Notes on a nanobody against a marine bacterial glutaredoxin

The target is a glutaredoxin 1/glutaredoxin 3 protein from Marinomonas, and the sequence used may be one domain of it.

Target sequence: MAEYILYGDDACLFCRRAREVLDEHQIDFTFIDVLQECISKSALSKIVGHEVYTLPQVFKGDNYLGGYHELQKSFQII

Starting nanobody, the binder: QVQLVETGGGLVQPGGSLKLSCAASGSISSLILVGWYRQAPGKQRELVATMIRRVRADSEDSVKGRFTISRDNAKNTVYLQMNSLKPEDTAVYYCNAIRPGRNNPRYWGQGTQVTVSS

Co-folded model of the target and the binder:
């Protein structure tokens, strides 16, 4: 069972937009607030498997999708 | 619906080592984030170490390099290896975890006492 996991910051605009995209498609997700959980950019890069500089970082199950734009584009592919 | 139980606390001399265990009564393989916090008397609970999936996140500067979090999904157990213990590490140590889901249900253990004293 694939599930969406977003690593982000609640104050980040693209993090809110990513959650809105998932809500619009009625998809459950987990949002991990990197500030609340003390996840540095270095730690997040290890989770992703390569260096990342932006938020959000989005997974579908074990598959890394990318950031907000990659998530949004994933719903436009048939 | 997940219960977390910490064990392995006790009295240890300065410079000693201790390994804490956190056993989950439910499936831990579905847990996204697991972590250890501690609370000394009269102080706020503070984060010690966090692990997301199999990746260790940052730890507090005061314990960096001395404490290591790990997990064994087959045993439904999270560990905290504590080395080079100091009297200021004396606290109740709590395990916690987050299940997947929109509200991120967070579960806490009851704590285990660690006392570092001569």
């Amino acid at each position: 069972m694939a599930e969406y996991i977003l690593y982000g910051d609640d104050a980040c605009l693209f993090c809110r937009r990513a959650r809105e995209v998932l809500d619009e498609h009625q998809i459950d997700f987990t949002f991990i607030d990197v500030l609340q959980e003390c996840i540095s950019k270095s730690a997040l890069s290890k989770i992703v498997g390569h260096e990342v500089y932006t938020l959000p970082q989005v997974f579908k199950g074990d598959n890394y999708l990318g950031g907000y734009h990659e998530l949004q584009k994933s719903f436009q592919i048939i | 619906q997940v219960q977390l139980v910490e064990t392995g606390g006790g009295l240890v001399q300065p410079g000693g080592s201790l390994k804490l265990s956190c056993a989950a009564s439910g499936s831990i393989s579905s847990l996204i984030l697991v972590g250890w916090y501690r609370q000394a008397p009269g102080k706020q609970r503070e984060l010690v170490a966090t692990m997301i999936r199999r990746v260790r996140a940052d730890s507090e500067d005061s314990v960096k390099g001395r404490f290591t979090i790990s997990r064994d999904n087959a045993k439904n157990t999270v560990y905290l290896q504590m080395n080079s213990l100091k009297p200021e590490d004396t606290a109740v140590y709590y395990c916690n975890a987050i299940r997947p889901g929109r509200n991120n249900p967070r579960y806490w253990g009851q704590g285990t006492q660690v006392t570092v004293s001569s």

Residues are numbered sequentially along each chain. Every structure and every verdict on binding below was computed from predicted models; nothing was measured.

Round 1 made four mutations in the starting nanobody, which served as the first parent, meaning the best design so far: R53K and V55F in CDR2, and P100A and R106H in CDR3. In the parent, R53 formed a salt bridge with the target's D62, V55 sat against the target's K46 and I47, P100 only brushed T30, and R106 formed a salt bridge with E37. The binder with these four mutations should bind the target less avidly than the parent, by prediction, so the parent stayed. The model gave no trustworthy placement for the new side chains, so their contacts can't be read. One plausible contributor is R106H, since histidine carries much less positive charge than arginine to offer E37, but the round doesn't separate the four.

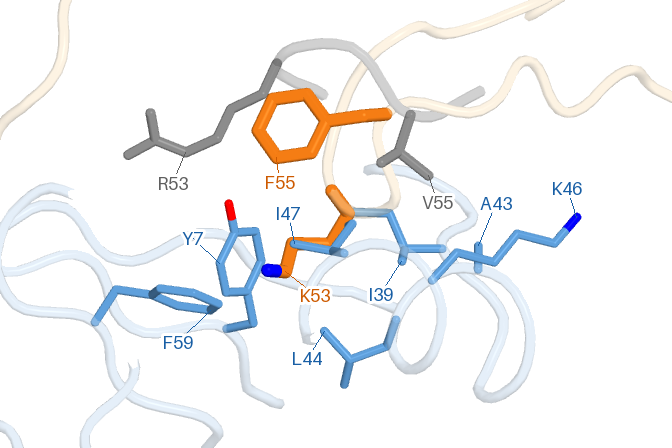
Close-up of R53K and V55F laid onto the earlier design's pose, with the old side chains gray, the new ones orange and the target's residues, including Y7, K46, I47 and F59, blue. Here and below, any dashes link polar atoms that lie close in one sampled model; the text follows the consensus of the predictions, so the two can differ.

Round 2 made L33I in CDR1 and I52V in CDR2. L33 had rested against the target's E37, and I52 had sat among Y7, I39 and I47. What this pair does to binding, according to the prediction, is strengthen it, and the double mutant became the parent. I33 kept E37 and added the target's I32, while V52 kept all three of its neighbors. Both positions stayed greasy, which probably suits the nonpolar residues they face. Which mutation mattered more is unknown.

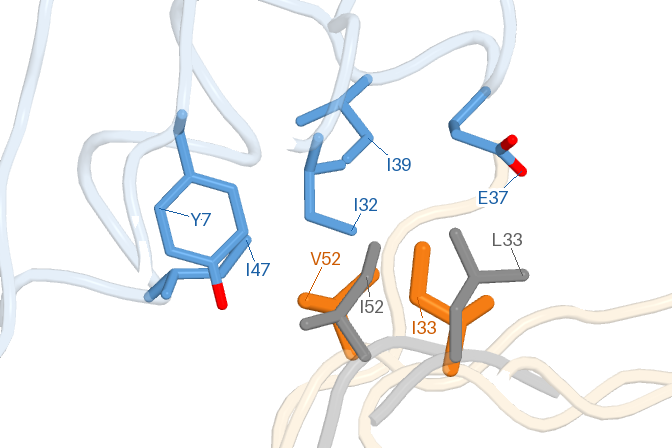
Close-up of I52V and L33I, with the target's Y7, I32, E37, I39 and I47.

Round 3 made I33Y in CDR1 and I98M, R102L and N104S in CDR3. I33 touched the target's I32 and E37, and I98 also lay against E37. R102 formed salt bridges with D23 and D28, hydrogen-bonded through its side chain to the backbone of I27, and rested on F29. The side chain of N104 hydrogen-bonded to the backbone of F31. With all four in place, the binder was predicted to underperform the parent by a wide margin, and the parent stayed. No reliable pose came out, so the new contacts are unknown. R102L is a likely contributor, because leucine has no charge to pair with two aspartates.

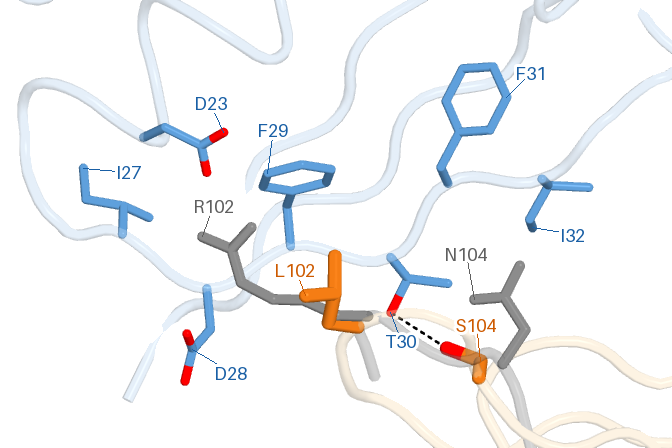
Close-up of R102L and N104S, with the target's D23, I27, D28, F29, T30, F31 and I32.

Round 4 made I32Y in CDR1, A57T in CDR2 and N104I in CDR3. The binder's I32 sat against the target's I5, T30 and I32. A57 came only lightly near C38 and A43, and N104 still held the backbone of F31. The triple mutant should bind the target far less avidly than the parent, the models suggest, and it was dropped. Again the pose was too uncertain to interpret. Tyrosine is bulkier and more polar than isoleucine, which may fit poorly at position 32, though the other two mutations could share the blame.

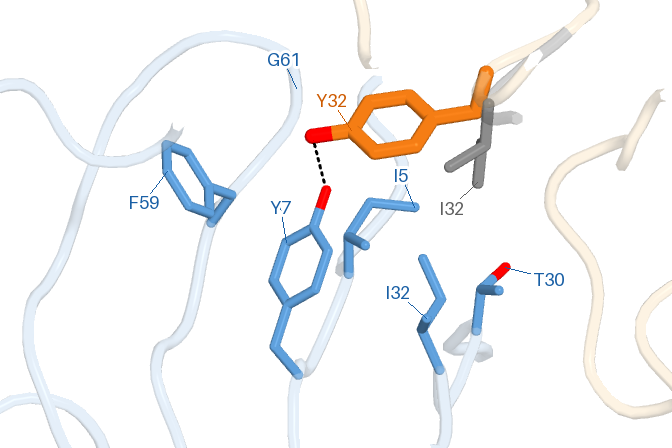
Close-up of I32Y, with the target's I5, Y7, T30, I32, F59 and G61.

Round 5 made a single mutation, L31I in CDR1. L31 had no steady contact with the target. What L31I is predicted to do to binding is weaken it, so the parent stayed. I31 had no steady contact either, and the contacts therefore offer no explanation.

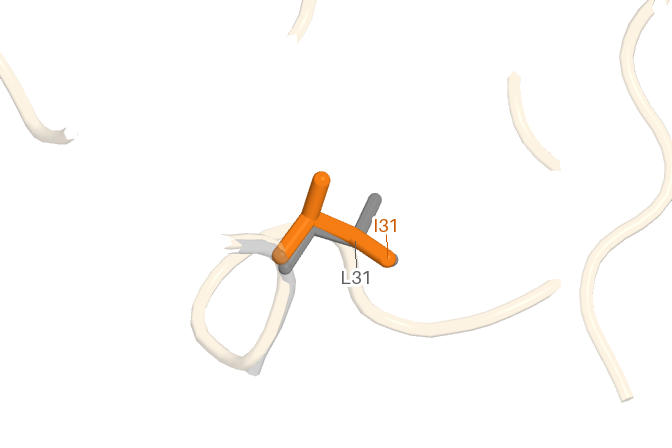
Close-up of L31I, where no target residue is close enough to be drawn.

Round 6 also made one mutation, R53E in CDR2. In this parent, R53 formed its salt bridge with the target's D62 and a side-chain hydrogen bond to the backbone of G61. With R53E in place, the binder was predicted to underperform the parent, which was kept. E53 came only loosely near Y7, and both polar contacts were gone. The likely reason is charge: a glutamate facing an aspartate repels it where arginine attracted it. Because the mutation was made alone, the predicted loss belongs to it.

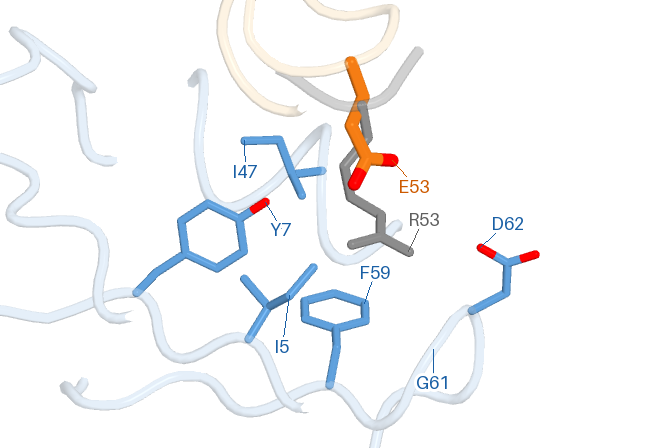
Close-up of R53E, with the target's I5, Y7, I47, F59, G61 and D62.

Round 7 made S30G in CDR1 and I98L and P100A in CDR3. S30 had no steady contact, I98 lay against the target's E37, and P100 lay against E3. The binder with these three should bind the target more avidly than the parent, by prediction, and it became the new parent. Yet G30 still touched nothing steadily, L98 only grazed I32 and E37, and A100 only grazed T30. The contacts, if anything, became thinner, so they don't account for the gain.

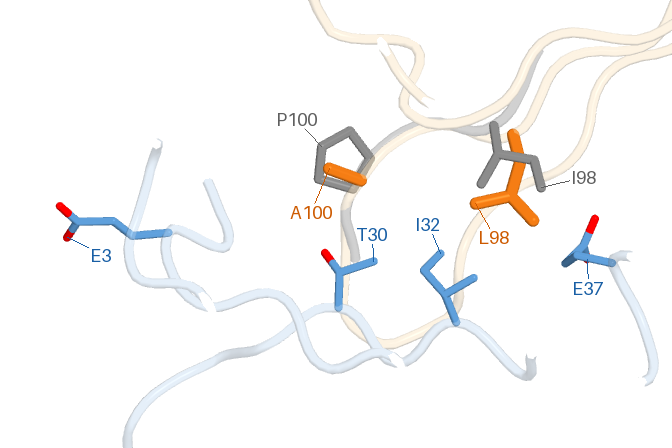
Close-up of P100A and I98L, with the target's E3, T30, I32 and E37.

Round 8 made A57I in CDR2, alone. A57 had only light contact with the target's C38 and A43. What A57I does to predicted binding is strengthen it, and it was carried forward. I57 settled against A43 and I47, while neighboring V52 lost its contact with I39. The probable reason is size: isoleucine has more greasy surface than alanine to lay against this part of the target.

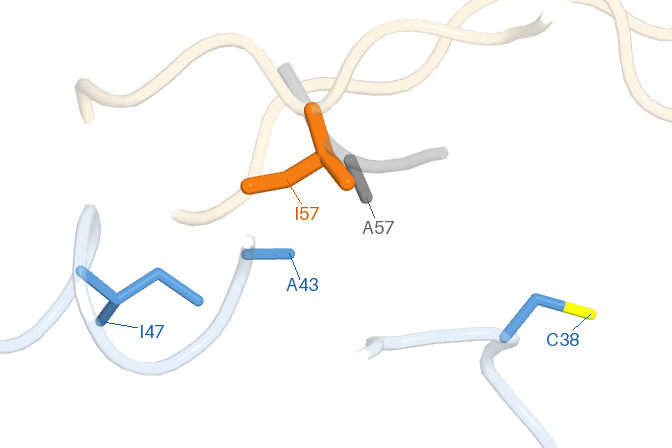
Close-up of A57I, with the target's C38, A43 and I47.

Round 9 made R54G in CDR2 and N104P in CDR3. R54 formed a salt bridge with the target's D62, and N104 a side-chain hydrogen bond to the backbone of F31. With both in place, the binder was predicted to outbind the parent, and it took over that role. G54 touched nothing steadily, and P104 rested on T30. Elsewhere, L47 regained C38 and R53 gained Y7 and F59, while a backbone-to-backbone hydrogen bond between R102 and F29 was lost. R53 still paired with D62, so the second arginine may have been dispensable, but the two mutations were not tested apart.

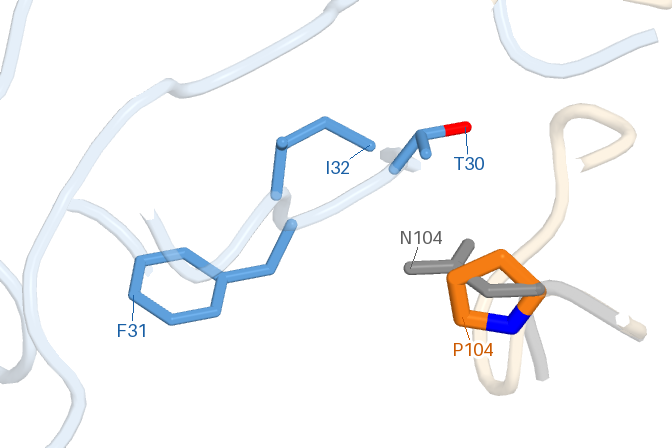
Close-up of N104P, with the target's T30, F31 and I32.

Round 10 made R56P in CDR2, alone. The backbone of R56 hydrogen-bonded to the target's K46. The binder with R56P should bind the target about as avidly as the parent, by prediction, and the parent was kept. P56 only skirted K46. That hydrogen bond, then, probably contributed little.

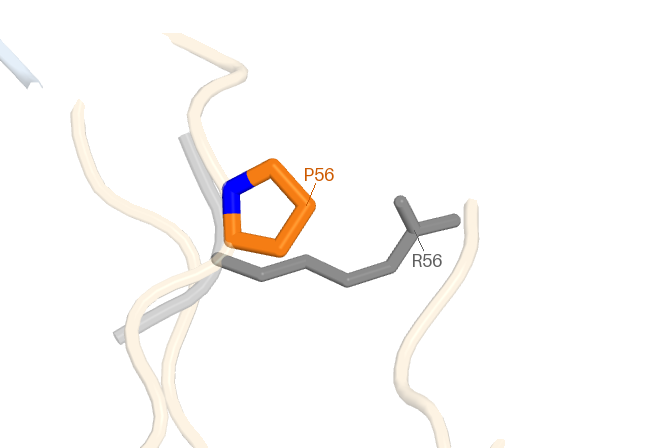
Close-up of R56P, where no target residue is close enough to be drawn.

Round 11 made I28V in CDR1, alone. I28 had no steady contact with the target. What I28V is predicted to do to binding is leave it about as it was, and the parent stayed. V28 had no steady contact either, which fits a small change between two greasy residues away from the target.

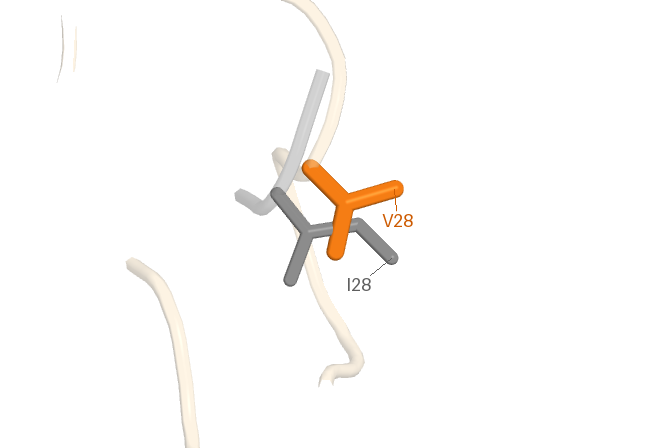
Close-up of I28V, where no target residue is close enough to be drawn.

Round 12 made V55A in CDR2 and R102T in CDR3. V55 sat against the target's K46 and I47, and R102 held its salt bridges with D23 and D28 and its place on F29. With both in place, the binder was predicted to underperform the parent badly, and it was dropped. A55 kept I47 but lost K46, and T102 had only a faint contact with F29. The lost positive charge at 102 is the likelier cause, given two aspartates left unpaired, though the smaller residue at 55 may have added to it.

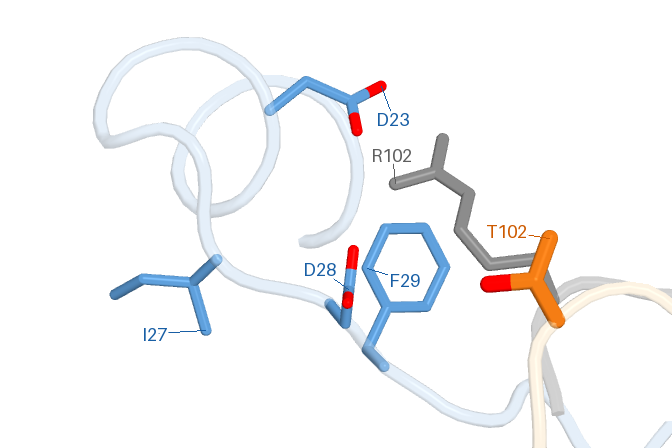
Close-up of R102T, with the target's D23, I27, D28 and F29.

Round 13 made I33H in CDR1, R53Y and R56L in CDR2, and L98A in CDR3. I33 touched the target's I32 and E37. R53 lay against Y7 and F59, bonded to the backbone of G61 and paired with D62. R56 had its backbone bond to K46, and L98 grazed I32 and E37. The quadruple mutant should bind the target far less avidly than the parent, the models suggest, so the parent stayed. No dependable pose was found. Tyrosine at 53 has no charge for D62, which may be part of the loss.

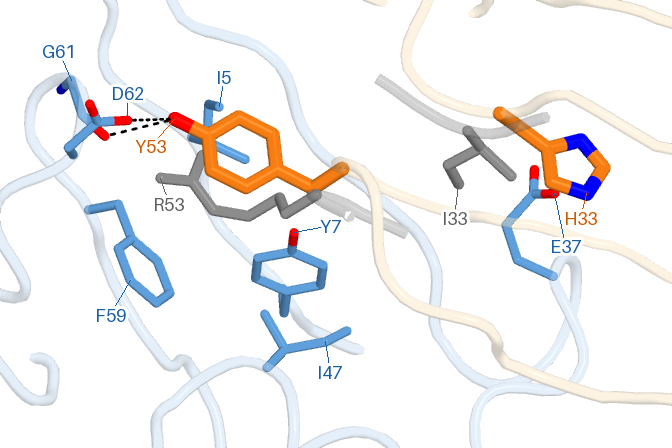
Close-up of R53Y and I33H, with the target's I5, Y7, E37, I47, F59, G61 and D62.

Round 14 made I33H in CDR1, R53E and R56H in CDR2, and R106Q in CDR3. The first three positions had the contacts just described, and R106 formed its salt bridge with the target's E37. What this set does to predicted binding is weaken it greatly, and the parent stayed. The pose was again unreliable. Positive charge was given up opposite both D62 and E37, a reasonable suspect, but the set can't be taken apart.

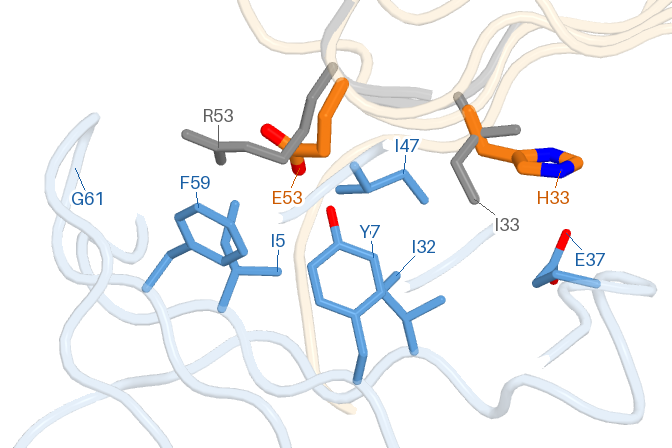
Close-up of R53E and I33H laid onto the earlier design's pose, with the target's I5, Y7, I32, E37, I47, F59 and G61.

Round 15 made I32T and I33V in CDR1 and A100Y and P104T in CDR3. The binder's I32 touched the target's I5 and I32, I33 touched I32 and E37, A100 grazed T30, and P104 rested on T30. With these in place, the binder was predicted to fall far short of the parent, which was kept. T32 and V33 each kept only the target's I32. Y100 reached I5 and T30, T104 kept T30 and added a side-chain hydrogen bond to the backbone of F31, and L98 gained E37. R56 lost its backbone bond to K46, and R102 lost its salt bridge with D28. The new contacts evidently didn't compensate, and the weakened charge pairing at R102 may be one reason.

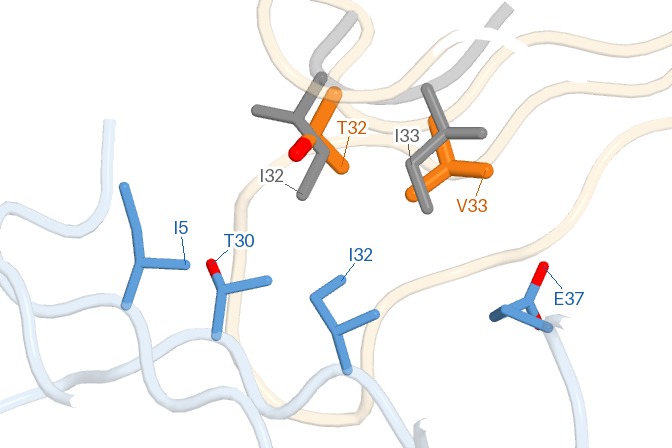
Close-up of I32T and I33V, with the target's I5, T30, I32 and E37.

Round 16 made I32V in CDR1 and R106K in CDR3. I32 touched the target's I5 and I32, and R106 paired with E37. The double mutant should bind the target less avidly than the parent, by prediction, and it was set aside. V32 had only light contact with T30 and I32, while K106 kept the salt bridge. R53 gained I5, L98 gained E37, and G101 gained a backbone-to-backbone hydrogen bond with F31. Against that, L47 lost C38, P104 lost T30, and R102 lost its pairing with D28, which may matter most.

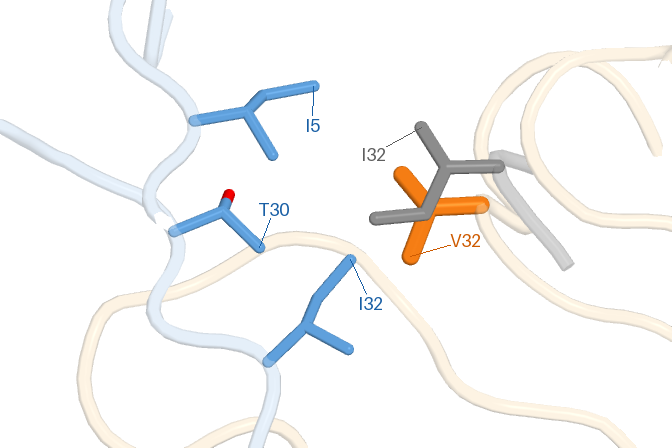
Close-up of I32V, with the target's I5, T30 and I32.

Round 17 made I32V in CDR1, R56P and D58I in CDR2, and R99E in CDR3. I32 touched the target's I5 and I32, R56 had its backbone bond to K46, and D58 and R99 had no steady contact. What this combination does to predicted binding is strengthen it, and it became the parent. V32 lay lightly against I5 and I32, and the other three new residues touched nothing steadily. I57 lost I47 and P104 lost T30. The contacts don't explain the gain, and no single mutation can claim it.

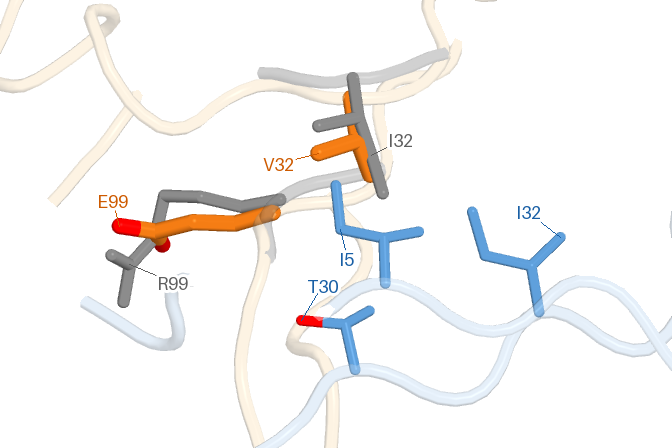
Close-up of I32V and R99E, with the target's I5, T30 and I32.

Round 18 made G30N in CDR1 and R53P, I57W and S59P in CDR2. G30 had no steady contact. R53 lay against the target's Y7, I47 and F59, bonded to the backbone of G61 and paired with D62. I57 sat on I39 and A43, and S59 grazed C38. With all four in place, the binder was predicted to underperform the parent by a wide margin, and the parent stayed. N30 grazed M1, P53 kept only a new contact with I5, W57 sat on A43 and K46, and P59 touched nothing steadily. L98 gained E37 and G101 a backbone bond with F31, but L47 lost C38 and R102 lost D28. Proline's lack of charge opposite D62 is a likely part of the loss.

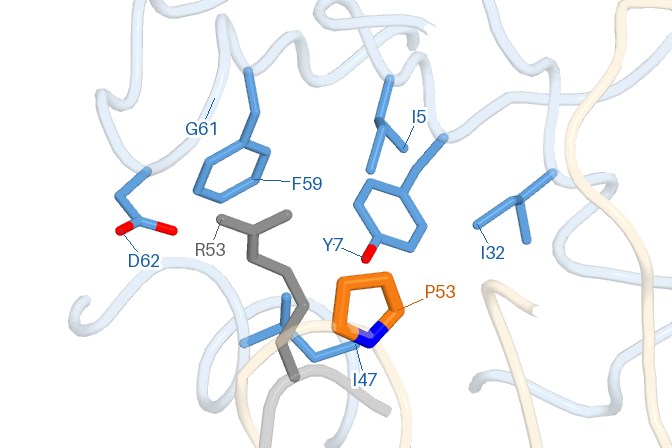
Close-up of R53P, with the target's I5, Y7, I32, I47, F59, G61 and D62.

Round 19 made R53Y and I57F in CDR2 and G101W and R106N in CDR3. R53 and I57 had the contacts just given, the backbone of G101 hydrogen-bonded to the target's T30, and R106 paired with E37. The binder with these mutations should bind the target far less avidly than the parent, by prediction, and it was not kept. No trustworthy pose emerged. Two positive charges facing acidic residues were removed together, which may explain much of it.

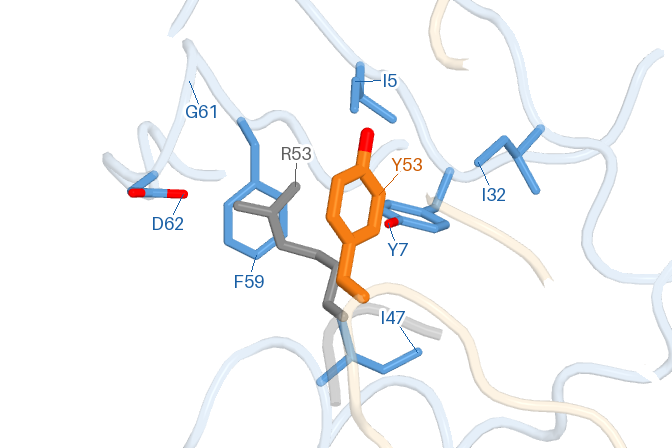
Close-up of R53Y laid onto the earlier design's pose, with the target's I5, Y7, I32, I47, F59, G61 and D62.

The best design overall was the one from round 17, predicted to bind far better than the starting nanobody.

Final nanobody: QVQLVETGGGLVQPGGSLKLSCAASGSISGLVIVGWYRQAPGKQRELVATMVRGVPIISEDSVKGRFTISRDNAKNTVYLQMNSLKPEDTAVYYCNALEAGRNPPRYWGQGTQVTVSS

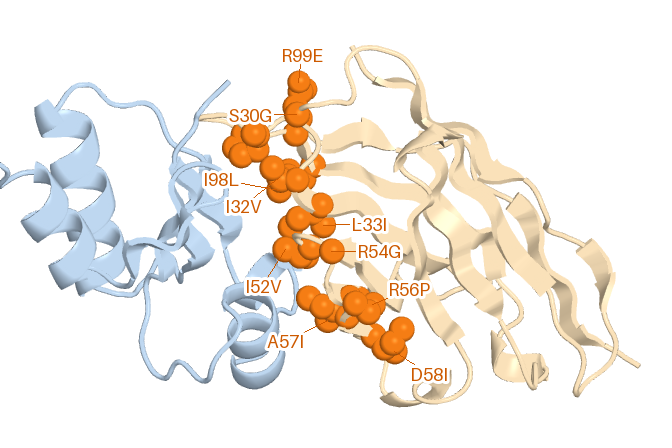
The whole final complex, with the target pale blue, the binder pale orange, and the side chains that differ from the start shown as orange spheres.

What the predictions favor for this target is a binder with a few well-placed arginines around a greasy center. The target offers acidic residues at D23, D28, E37 and D62, and the binder's R102, R53 and R106 answer them. R53 has the clearest support: glutamate there was predicted to be worse on its own, and lysine, tyrosine and proline appeared only in losing sets. At 102, leucine and threonine each came with large predicted losses, always in company. At 106, histidine, glutamine and asparagine all sat in losing sets, and so did lysine, although it kept the salt bridge, so arginine is the safer choice.

Between these charges, positions 33, 47, 52, 55 and 57 call for greasy side chains of moderate size, facing residues such as Y7, I39, A43 and I47. Isoleucine at 57 was favored by itself over alanine, while threonine, tryptophan and phenylalanine there appeared only in losing sets. Isoleucine at 33 and valine at 52 arrived together in a gain. Tyrosine, histidine and valine at 33 came only with losses, as did alanine and phenylalanine at 55, but never alone. Position 32 accepted valine in one set and not in another, so its effect depends on company or is small.

Some positions are more forgiving. Proline at 56 and valine at 28 changed little by themselves. Position 31 is a caution, since a mild swap there was predicted to hurt without any contact to explain it. The things to avoid, then, are negative charge at 53, loss of the arginines at 53, 102 and 106, and polar or oversized replacements in the greasy center.